The target is a virion core protein of the T7 gp14 family from Noviherbaspirillum sp. L7-7A, possibly a single domain of it. Its binding site is long and mostly helical, with both nonpolar and charged stretches.

Target sequence: MCEPASITLAITAASAAAGVAQQSAQASAQNKYNAKQRENSIIARNQNLSQIEVQKQQVSQQAGEKTFQNDLAAQKALSTAKVSAGENGVSGLSVDSLLGEIEASQMRYNTSVGANLTDNVNALNMQRENVQTSAVNQVSQLKTPQAPDYLGAALKIGGAYSTYQKAKQ

The starting design is a 72-residue minibinder with two helices: SHIPKIIIIILLIAIIIYMNAAIKNIEDEIKLLEDLDPDSEEVKEAKKELKKLRKEKDEAEDLLEDFIEELQ

Backbone model:
Amino acid sequence: MCEPASITLAITAASAAAGVAQQSAQASAQNKYNAKQRENSIIARNQNLSQIEVQKQQVSQQAGEKTFQNDLAAQKALSTAKVSAGENGVSGLSVDSLLGEIEASQMRYNTSVGANLTDNVNALNMQRENVQTSAVNQVSQLKTPQAPDYLGAALKIGGAYSTYQKAKQ
Amino acid sequence: SHIPKIIIIILLIAIIIYMNAAIKNIEDEIKLLEDLDPDSEEVKEAKKELKKLRKEKDEAEDLLEDFIEELQ
């Protein structure tokens, strides 16, 4: 490679390849960092979503327990009222009114428990949306590296060889 | 002699290897982005860049193939 044409080819080809290699190394480093940050964002999203689902199950279980305990309390109150009325020989509209009031109180409490559960589930579903939006925003803010001009470098190398061939003729 | 042509072939192969690595990185990026938000502008832009890079790789491979054929 002592000829002027061979030296020109070597410099042009080496310069084009080195430029792409340097740009590719910079892009690779940024892409590796970005891939790690994306993976971390997805892991955090999945952990938060899993905890929200656990919380939804917990509030549902608590509502079920409250309803169950209230049903037991209402059944005990109804049985006590019926037995007391029978032992005292009391019947008619005043007994029916008392039993109806116990059943209405049971229904009001259970309705309140259901409304509270609905409110809690709606709040948790809103939190799910915020977790998803936060993960999307985190990933969207990562810097995209400038793409190297791979084809341009390949064409420069090919063109430099064509110039070299013509110079050797 | 064939030495300058062999050197050019080696450099083109290196560039194509870099292009394959870049294609894989974009493919992995699209997979993660689609899991988060498949309709995002980032997914659309990444798919467009992938298509462009695949086309450019095909052109570079054609150039490499021409040099290999001339070596014979």
């Amino acid at each position: 490679m002592c000829e002027p044409a061979s030296i020109t080819l070597a410099i042009t080809a080496a310069s084009a390849a080195a430029g792409v290699a340097q740009q590719s190394a910079q892009a690779s480093a940024q892409n590796k960092y970005n891939a790690k940050q994306r993976e971390n964002s997805i892991i955090a999203r999945n952990q938060n979503l899993s905890q929200i689902e656990v919380q939804k199950q917990q509030v549902s279980q608590q509502a079920g327990e409250k309803t169950f305990q209230n049903d037991l309390a209402a059944q005990k109150a109804l049985s006590t009222a019926k037995v007391s009325a029978g032992e005292n020989g009391v019947s008619g509209l005043s007994v029916d009114s008392l039993l109806g009031e116990i059943e209405a109180s049971q229904m009001r409490y259970n309705t309140s428990v259901g409304a509270n559960l609905t409110d809690n589930v709606n709040a948790l579903n809103m939190q799910r949306e915020n977790v998803q939006t936060s993960a999307v925003n985190q990933v969207s803010q990562l810097k995209t590296p400038q793409a190297p001009d791979y084809l341009g470098a390949a064409l420069k190398i090919g063109g430099a060889y064509s110039t070299y061939q013509k110079a050797k003729q | 002699s064939h030495i300058p042509k062999i050197i050019i072939i080696i450099l083109l192969i290196a560039i194509i290897i870099y292009m394959n690595a870049a294609i894989k990185n974009i493919e992995d990026e699209i997979k993660l982005l689609e899991d988060l938000d498949p309709d995002s502008e980032e997914v659309k832009e990444a798919k467009k860049e992938l298509k462009k890079l695949r086309k450019e790789k095909d052109e570079a491979e054609d150039l490499l193939e021409d040099f290999i054929e001339e070596l014979q």

All structures and binding effects here are computed predictions, not experimental measurements. Mutations are always in the binder, and each round starts from the parent, the best design so far.

## Round 1: Positions 60 and 67

Q: What does A60V/F67A do?

A: Predicted affinity barely moves, so the parent stays. On binder helix 2, Val60 fits more closely against target Leu151 and Ala154, while Ala67 gives up the phenylalanine's contacts with target Gly158 and Tyr161. Gain and loss may cancel.

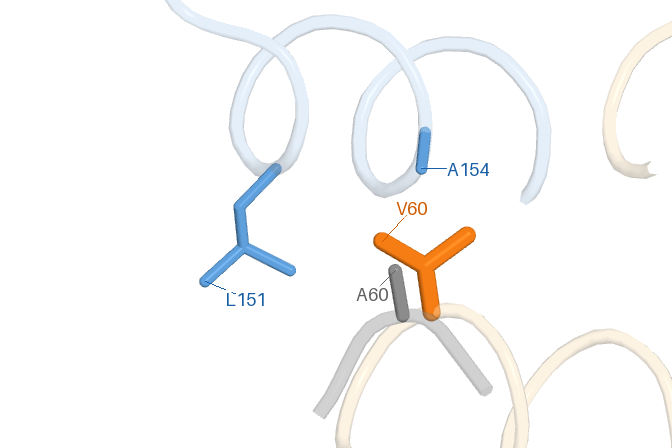
A60V beside target Leu151 and Ala154, with the old side chain gray, the new one orange and target residues blue. Throughout, dashed lines are the polar contacts of just the one model drawn; the text follows the consensus of the predictions, so the two can differ.

## Round 2: Positions 33, 35 and 59

Q: How does L33F/D35E/E59W fare?

A: It is a far poorer predicted binder and is dropped. The parent's Leu33 grazes target Arg38 and Val139, its Asp35 pairs with target Arg45, and its Glu59 rests on target Leu151. The variant cannot be placed reliably, so crowding by the new rings is only a guess.

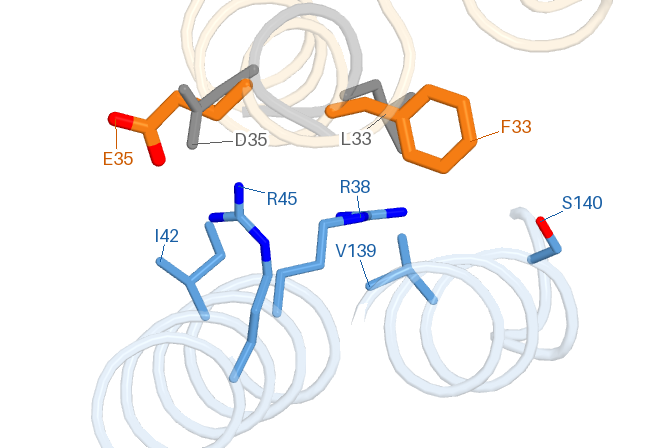
L33F/D35E near target Arg38, Ile42, Arg45 and Val139.

## Round 3: Positions 29 and 32

Q: What follows from E29S/L32E, on helix 1?

A: Predicted affinity rises, making this the parent. Binder Glu32 trades leucine's contact with target Ile42 for the salt bridge to target Arg38 previously made from position 29, where serine now hydrogen-bonds to that arginine. Two polar partners may suit its charged tip better than one.

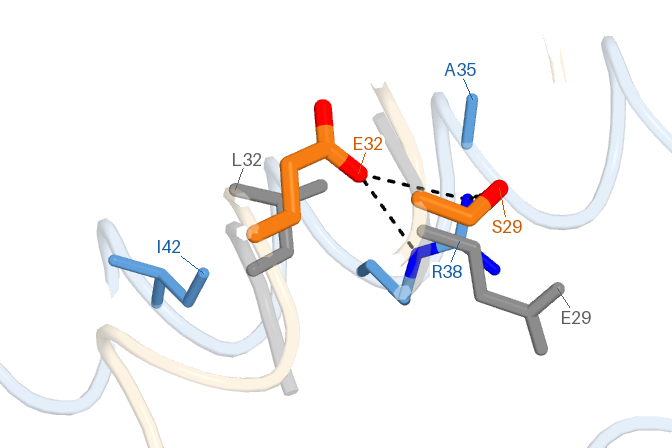
E29S/L32E with target Ala35, Arg38 and Ile42.

## Round 4: Positions 7, 25 and 32

Q: What is the effect of I7M/N25E/E32L?

A: It is predicted to improve binding and is carried forward. Binder Met7 reaches target Leu9, which isoleucine did not. Binder Glu25 hydrogen-bonds to target Ser28 and Asn31, where asparagine merely touched the latter. Binder Leu32 exchanges the salt bridge for packing against target Arg38 and Ile42. Longer reach at 7 and 25 may help, but no mutation is isolated.

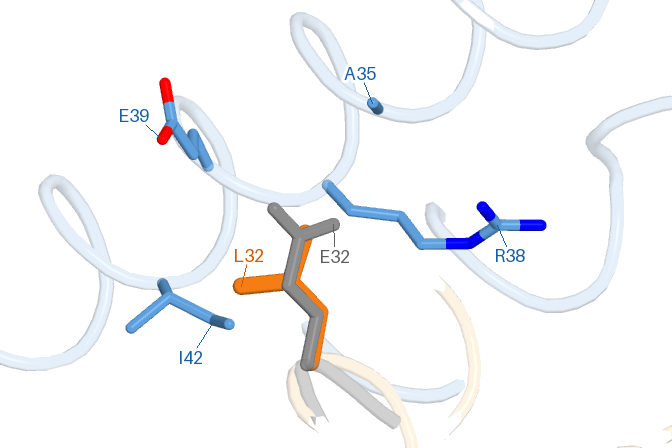
E32L among target Ala35, Arg38, Glu39 and Ile42.

## Round 5: Positions 4 and 63

Q: Does P4D/L63Y shift the prediction?

A: Hardly, and the parent stays. Binder Asp4 keeps proline's contact with target Tyr164 and adds a hydrogen bond. Binder Tyr63 still touches target Leu155 but swaps Ala154 for Gly158, apparently an even trade.

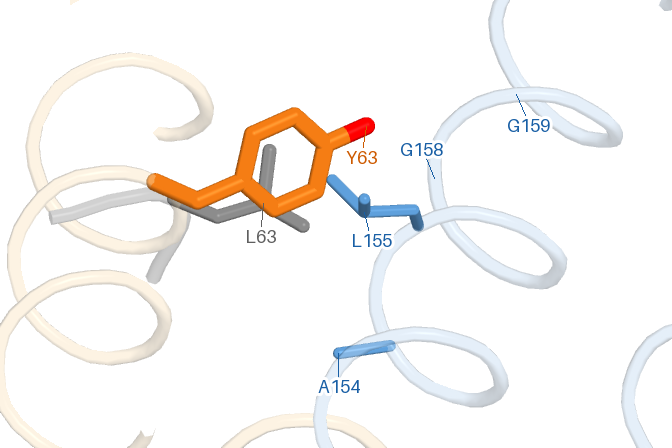
L63Y near target Ala154, Leu155 and Gly158.

## Round 6: Positions 22 and 28

Q: How does A22S/D28Y compare with the parent?

A: It comes out ahead in the prediction and becomes the parent. Binder Ser22 adds a hydrogen bond to target Tyr150 while keeping alanine's packing. Binder Asp28 had no stable partner, whereas Tyr28 lies against target Ala35 and Glu39 and hydrogen-bonds to the latter. Either new hydroxyl, or the ring's surface, could contribute.

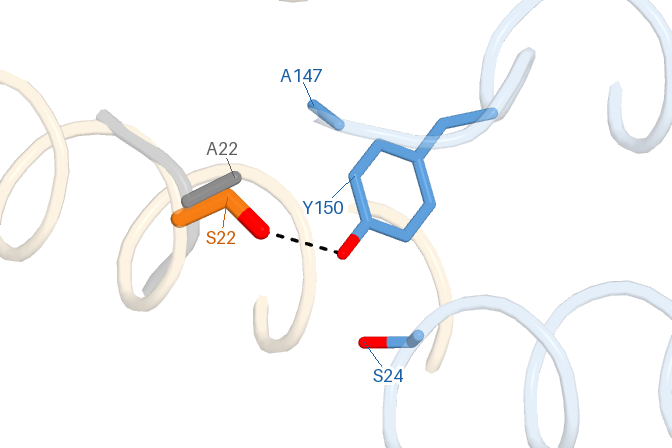
A22S with target Ser24, Ala147 and Tyr150.

## Round 7: Positions 8 and 32

Q: What happens with I8M/L32V?

A: Predicted affinity falls, and neither mutation is kept. Binder Met8 adds target Leu9 and Ala13 to its contacts, but binder Met7 loses Leu9. Binder Leu32 spanned target Ala35, Arg38, Glu39 and Ile42; the shorter valine reaches only Arg38, a plausible cost.

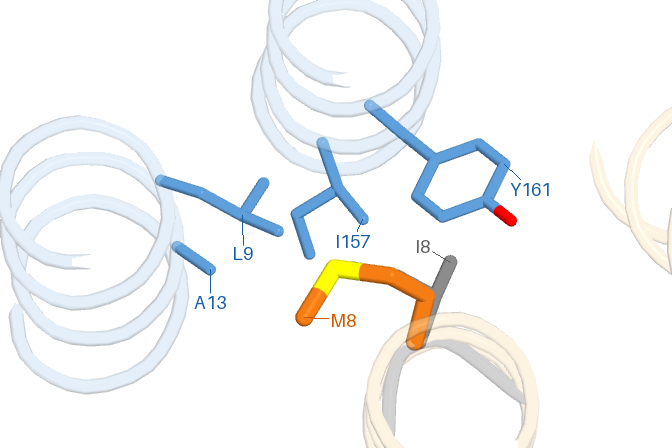
I8M among target Leu9, Ala13, Ile157 and Tyr161.

## Round 8: Positions 4 and 12

Q: What do the aromatic rings of P4F/L12Y bring?

A: Little change in expected affinity, so the parent stays. Binder Phe4 extends beyond target Tyr164 to Ser6, Leu9 and Tyr161, and binder Tyr12 hydrogen-bonds to the target backbone at Ala154 and Gly158. Binder Met7, Leu63 and Phe67 lose contacts, perhaps offsetting this.

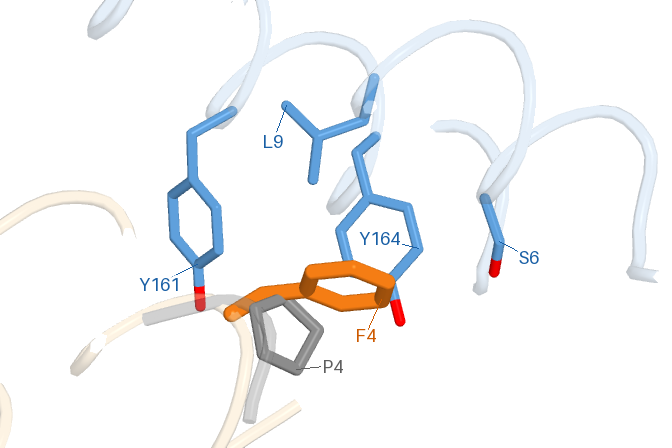
P4F with target Ser6, Leu9, Tyr161 and Tyr164.

## Round 9: Positions 15 and 63

Q: What do the charges of I15E/L63K do?

A: They are predicted to impair binding severely and are discarded. The parent's Ile15 sits on target Tyr150, Ala153 and Ala154, and its Leu63 on target Ala154 and Leu155. No dependable model of the new complex emerges, but burying charges against this nonpolar surface is probably costly.

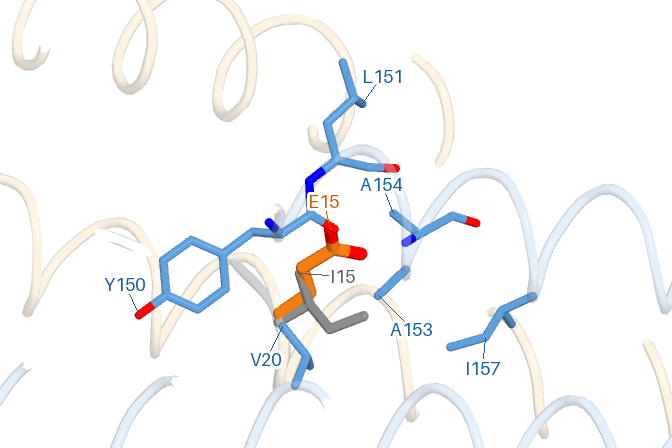
I15E, overlaid on the parent's pose, near target Tyr150, Ala153 and Ala154.

## Round 10: Positions 8, 12 and 59

Q: Where does I8V/L12Y/E59K land?

A: About level in the prediction, leaving the parent in place. Binder Val8 retains target Ile157 and Tyr161, and binder Lys59 retains target Leu151 despite the charge reversal. Binder Tyr12 bonds to the backbone of target Ala154, but binder Leu63 and Phe67 again lose packing.

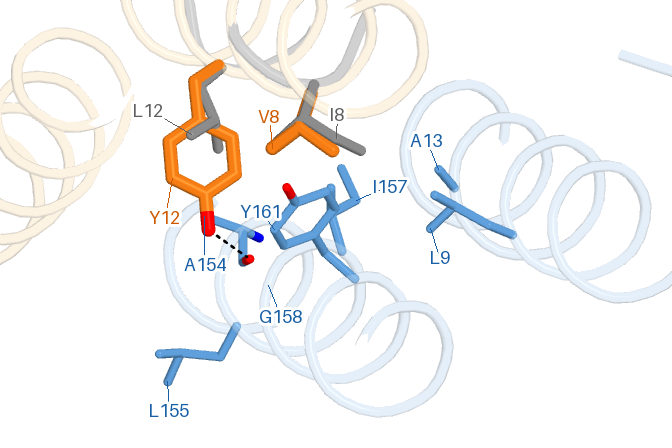
I8V/L12Y near target Ala154, Ile157 and Tyr161.

## Round 11: Positions 8, 32 and 60

Q: How about I8V/L32I/A60Q?

A: Predicted affinity falls sharply, and the parent stays. Binder Val8 keeps its contacts, and binder Gln60, like alanine, only skims the target. Of leucine's target partners, binder Ile32 retains just Arg38. Branching near the backbone may fit poorly here, as with valine, though the glutamine could share the blame.

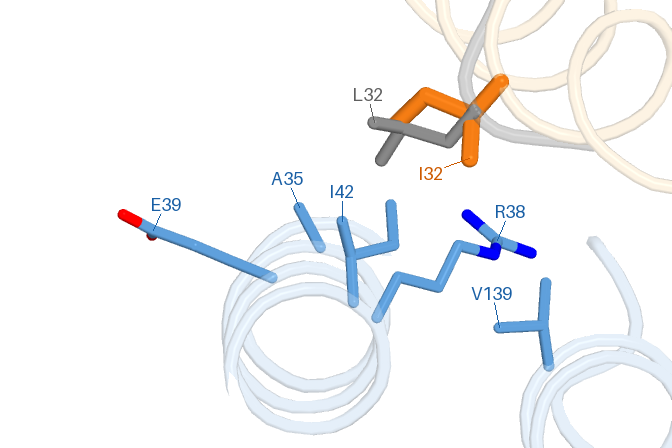
L32I among target Ala35, Arg38, Glu39 and Ile42.

## Round 12: Positions 29, 35 and 56

Q: What comes of S29D/D35Y/E56D?

A: It is a comparable predicted binder and is not adopted. Binder Asp29 gains a salt bridge to target Arg38, while binder Tyr35 gives up one to target Arg45 and hydrogen-bonds to Asn46, possibly balancing out. Binder Asp56, like glutamate, sits near the negative charge of target Asp149.

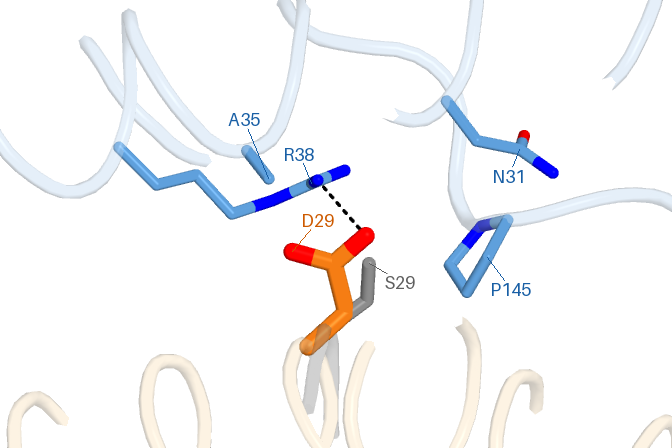
S29D with target Ala35, Arg38 and Pro145.

## Round 13: Positions 18, 22 and 32

Q: How does Y18F/S22M/L32Y perform?

A: It is expected to reduce affinity and is set aside. Binder Phe18 preserves the ring's packing, but Met22 loses the hydrogen bond to target Tyr150. Binder Tyr32 misses target Ala35 and Glu39, and binder Tyr28 also leaves Glu39. Any of these losses could matter.

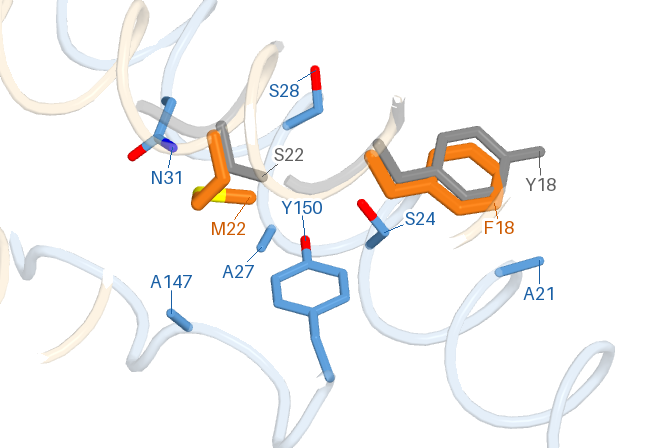
Y18F/S22M near target Ala21, Ser24, Ala27 and Tyr150.

## Round 14: Positions 8 and 18

Q: What does I8V/Y18P do on helix 1?

A: Predicted binding is about unchanged, and the parent stays. Binder Val8 keeps isoleucine's partners, while Pro18 loses target Ala21 but still touches target Tyr150, adding a backbone hydrogen bond. Proline usually strains a helix, and the contacts do not clearly explain this tolerance.

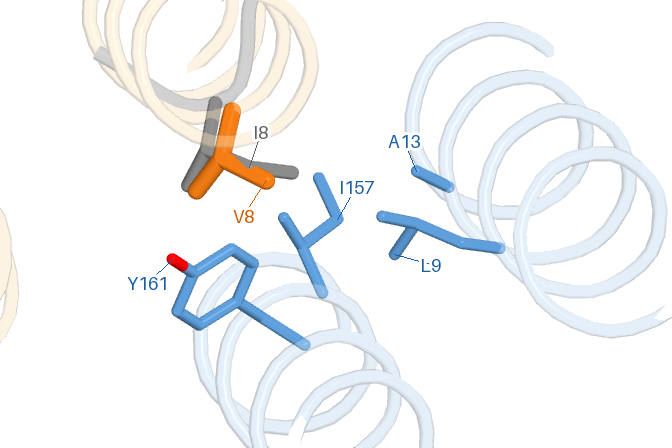
I8V among target Leu9, Ala13, Ile157 and Tyr161.

## Round 15: Positions 45 and 70

Q: Does removing charges with E45N/E70Q matter?

A: Expected affinity holds steady, so neither mutation is kept. Binder Asn45 loosens the contact with target Thr144, and position 70 only brushes target Tyr161 either way. Both helix 2 positions seem peripheral.

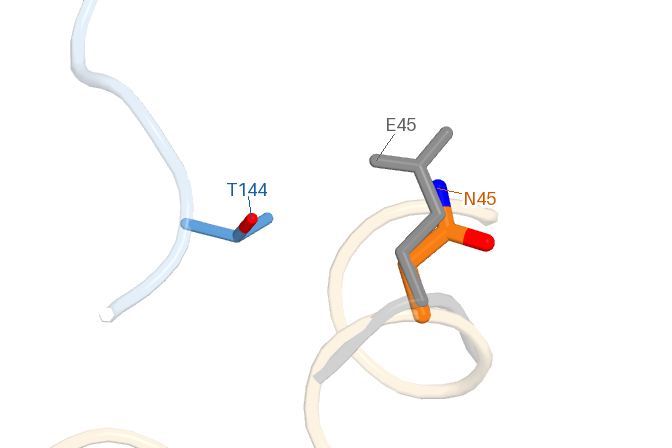
E45N beside target Thr144.

## Round 16: Positions 25 and 70

Q: What results from E25S/E70Y?

A: It comes out far behind in the prediction and is dropped. Binder Ser25 loses glutamate's hydrogen bonds to target Ser28 and Asn31, probably because it is too short. Position 70 had little contact to lose, making 25 the likelier cause.

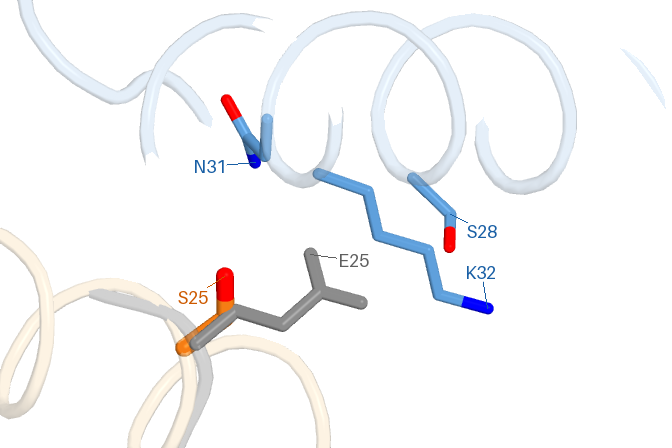
E25S with target Ser28, Asn31 and Lys32.

## Round 17: Positions 26 and 36

Q: How does I26A/L36D turn out?

A: It is a much poorer predicted binder, so the parent stays. Binder Ala26 no longer reaches target Pro145. Binder Asp36 gains a salt bridge to target Arg45 but loses target Arg38, Gln132 and Ala135, and binder Glu25 and Tyr28 lose contacts too. The new charge pair apparently cannot compensate.

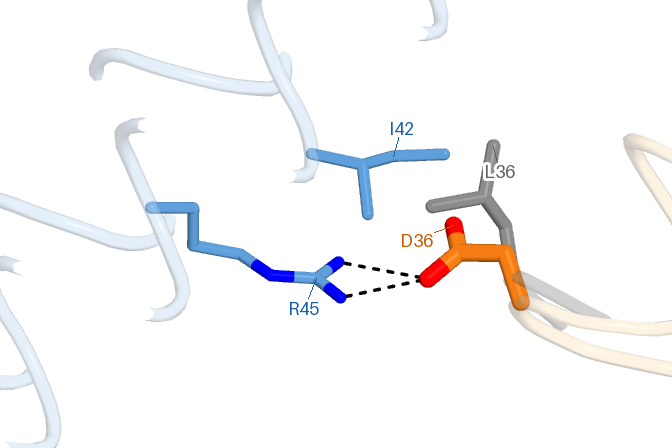
L36D near target Ile42 and Arg45, with the parent overlaid on the new pose.

## Round 18: Positions 7 and 67

Q: What changes with M7F/F67I?

A: Predicted affinity is similar, and the parent stays. Binder Phe7 meets target Ala10 instead of Leu9, and binder Ile67 loses target Gly158 and Tyr161. As in round 1, the ring at 67 seems dispensable.

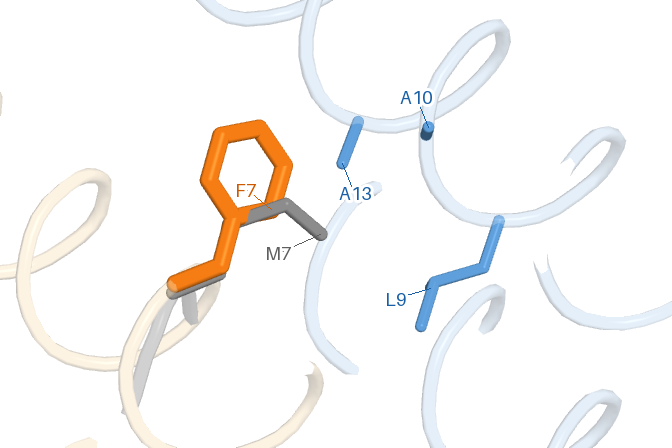
M7F with target Leu9, Ala10 and Ala13.

## What this target wants

The best design comes from round 6. It carries I7M/A22S/N25E/D28Y/E29S and is a far better predicted binder than the start.

Final sequence: SHIPKIMIIILLIAIIIYMNASIKEIEYSIKLLEDLDPDSEEVKEAKKELKKLRKEKDEAEDLLEDFIEELQ

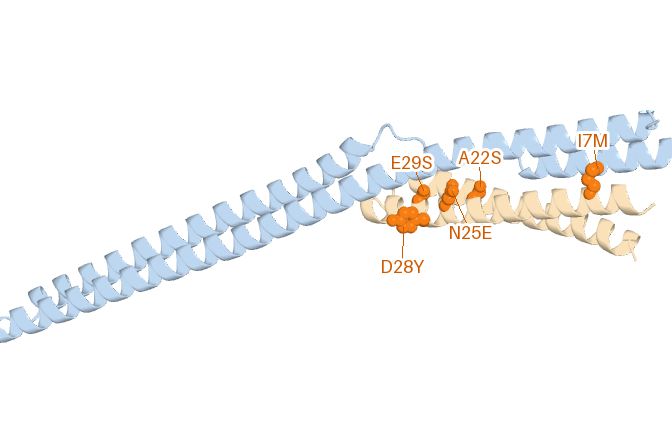
The final complex, with the target pale blue, the binder pale orange and side chains that differ from the start as orange spheres.

The predictions favor an interface carried mainly by binder helix 1. Nonpolar side chains at binder positions 8, 11, 12, 15 and 19, supported by 63 on helix 2, cover the target from Tyr150 to Tyr161. Further along, they favor hydrogen-bonding groups of suitable reach: binder Ser22 for target Tyr150, binder Glu25 for target Ser28 and Asn31, and binder Tyr28 for target Glu39. Binder Ile26 covers target Pro145, and leucines at binder 32 and 36 lie against target Arg38 and Ile42, although glutamate at 32 also appeared in an improved design.

Because mutations came in groups, the warnings are inferences. The predictions disfavor charges at 15 and 63 together, valine, isoleucine or tyrosine at 32, a short side chain at 25, loss of nonpolar bulk at 26 and 36, and the combination L33F/D35E/E59W. Positions 4, 12, 45 and 67 appear tolerant, and added contacts there may simply displace others.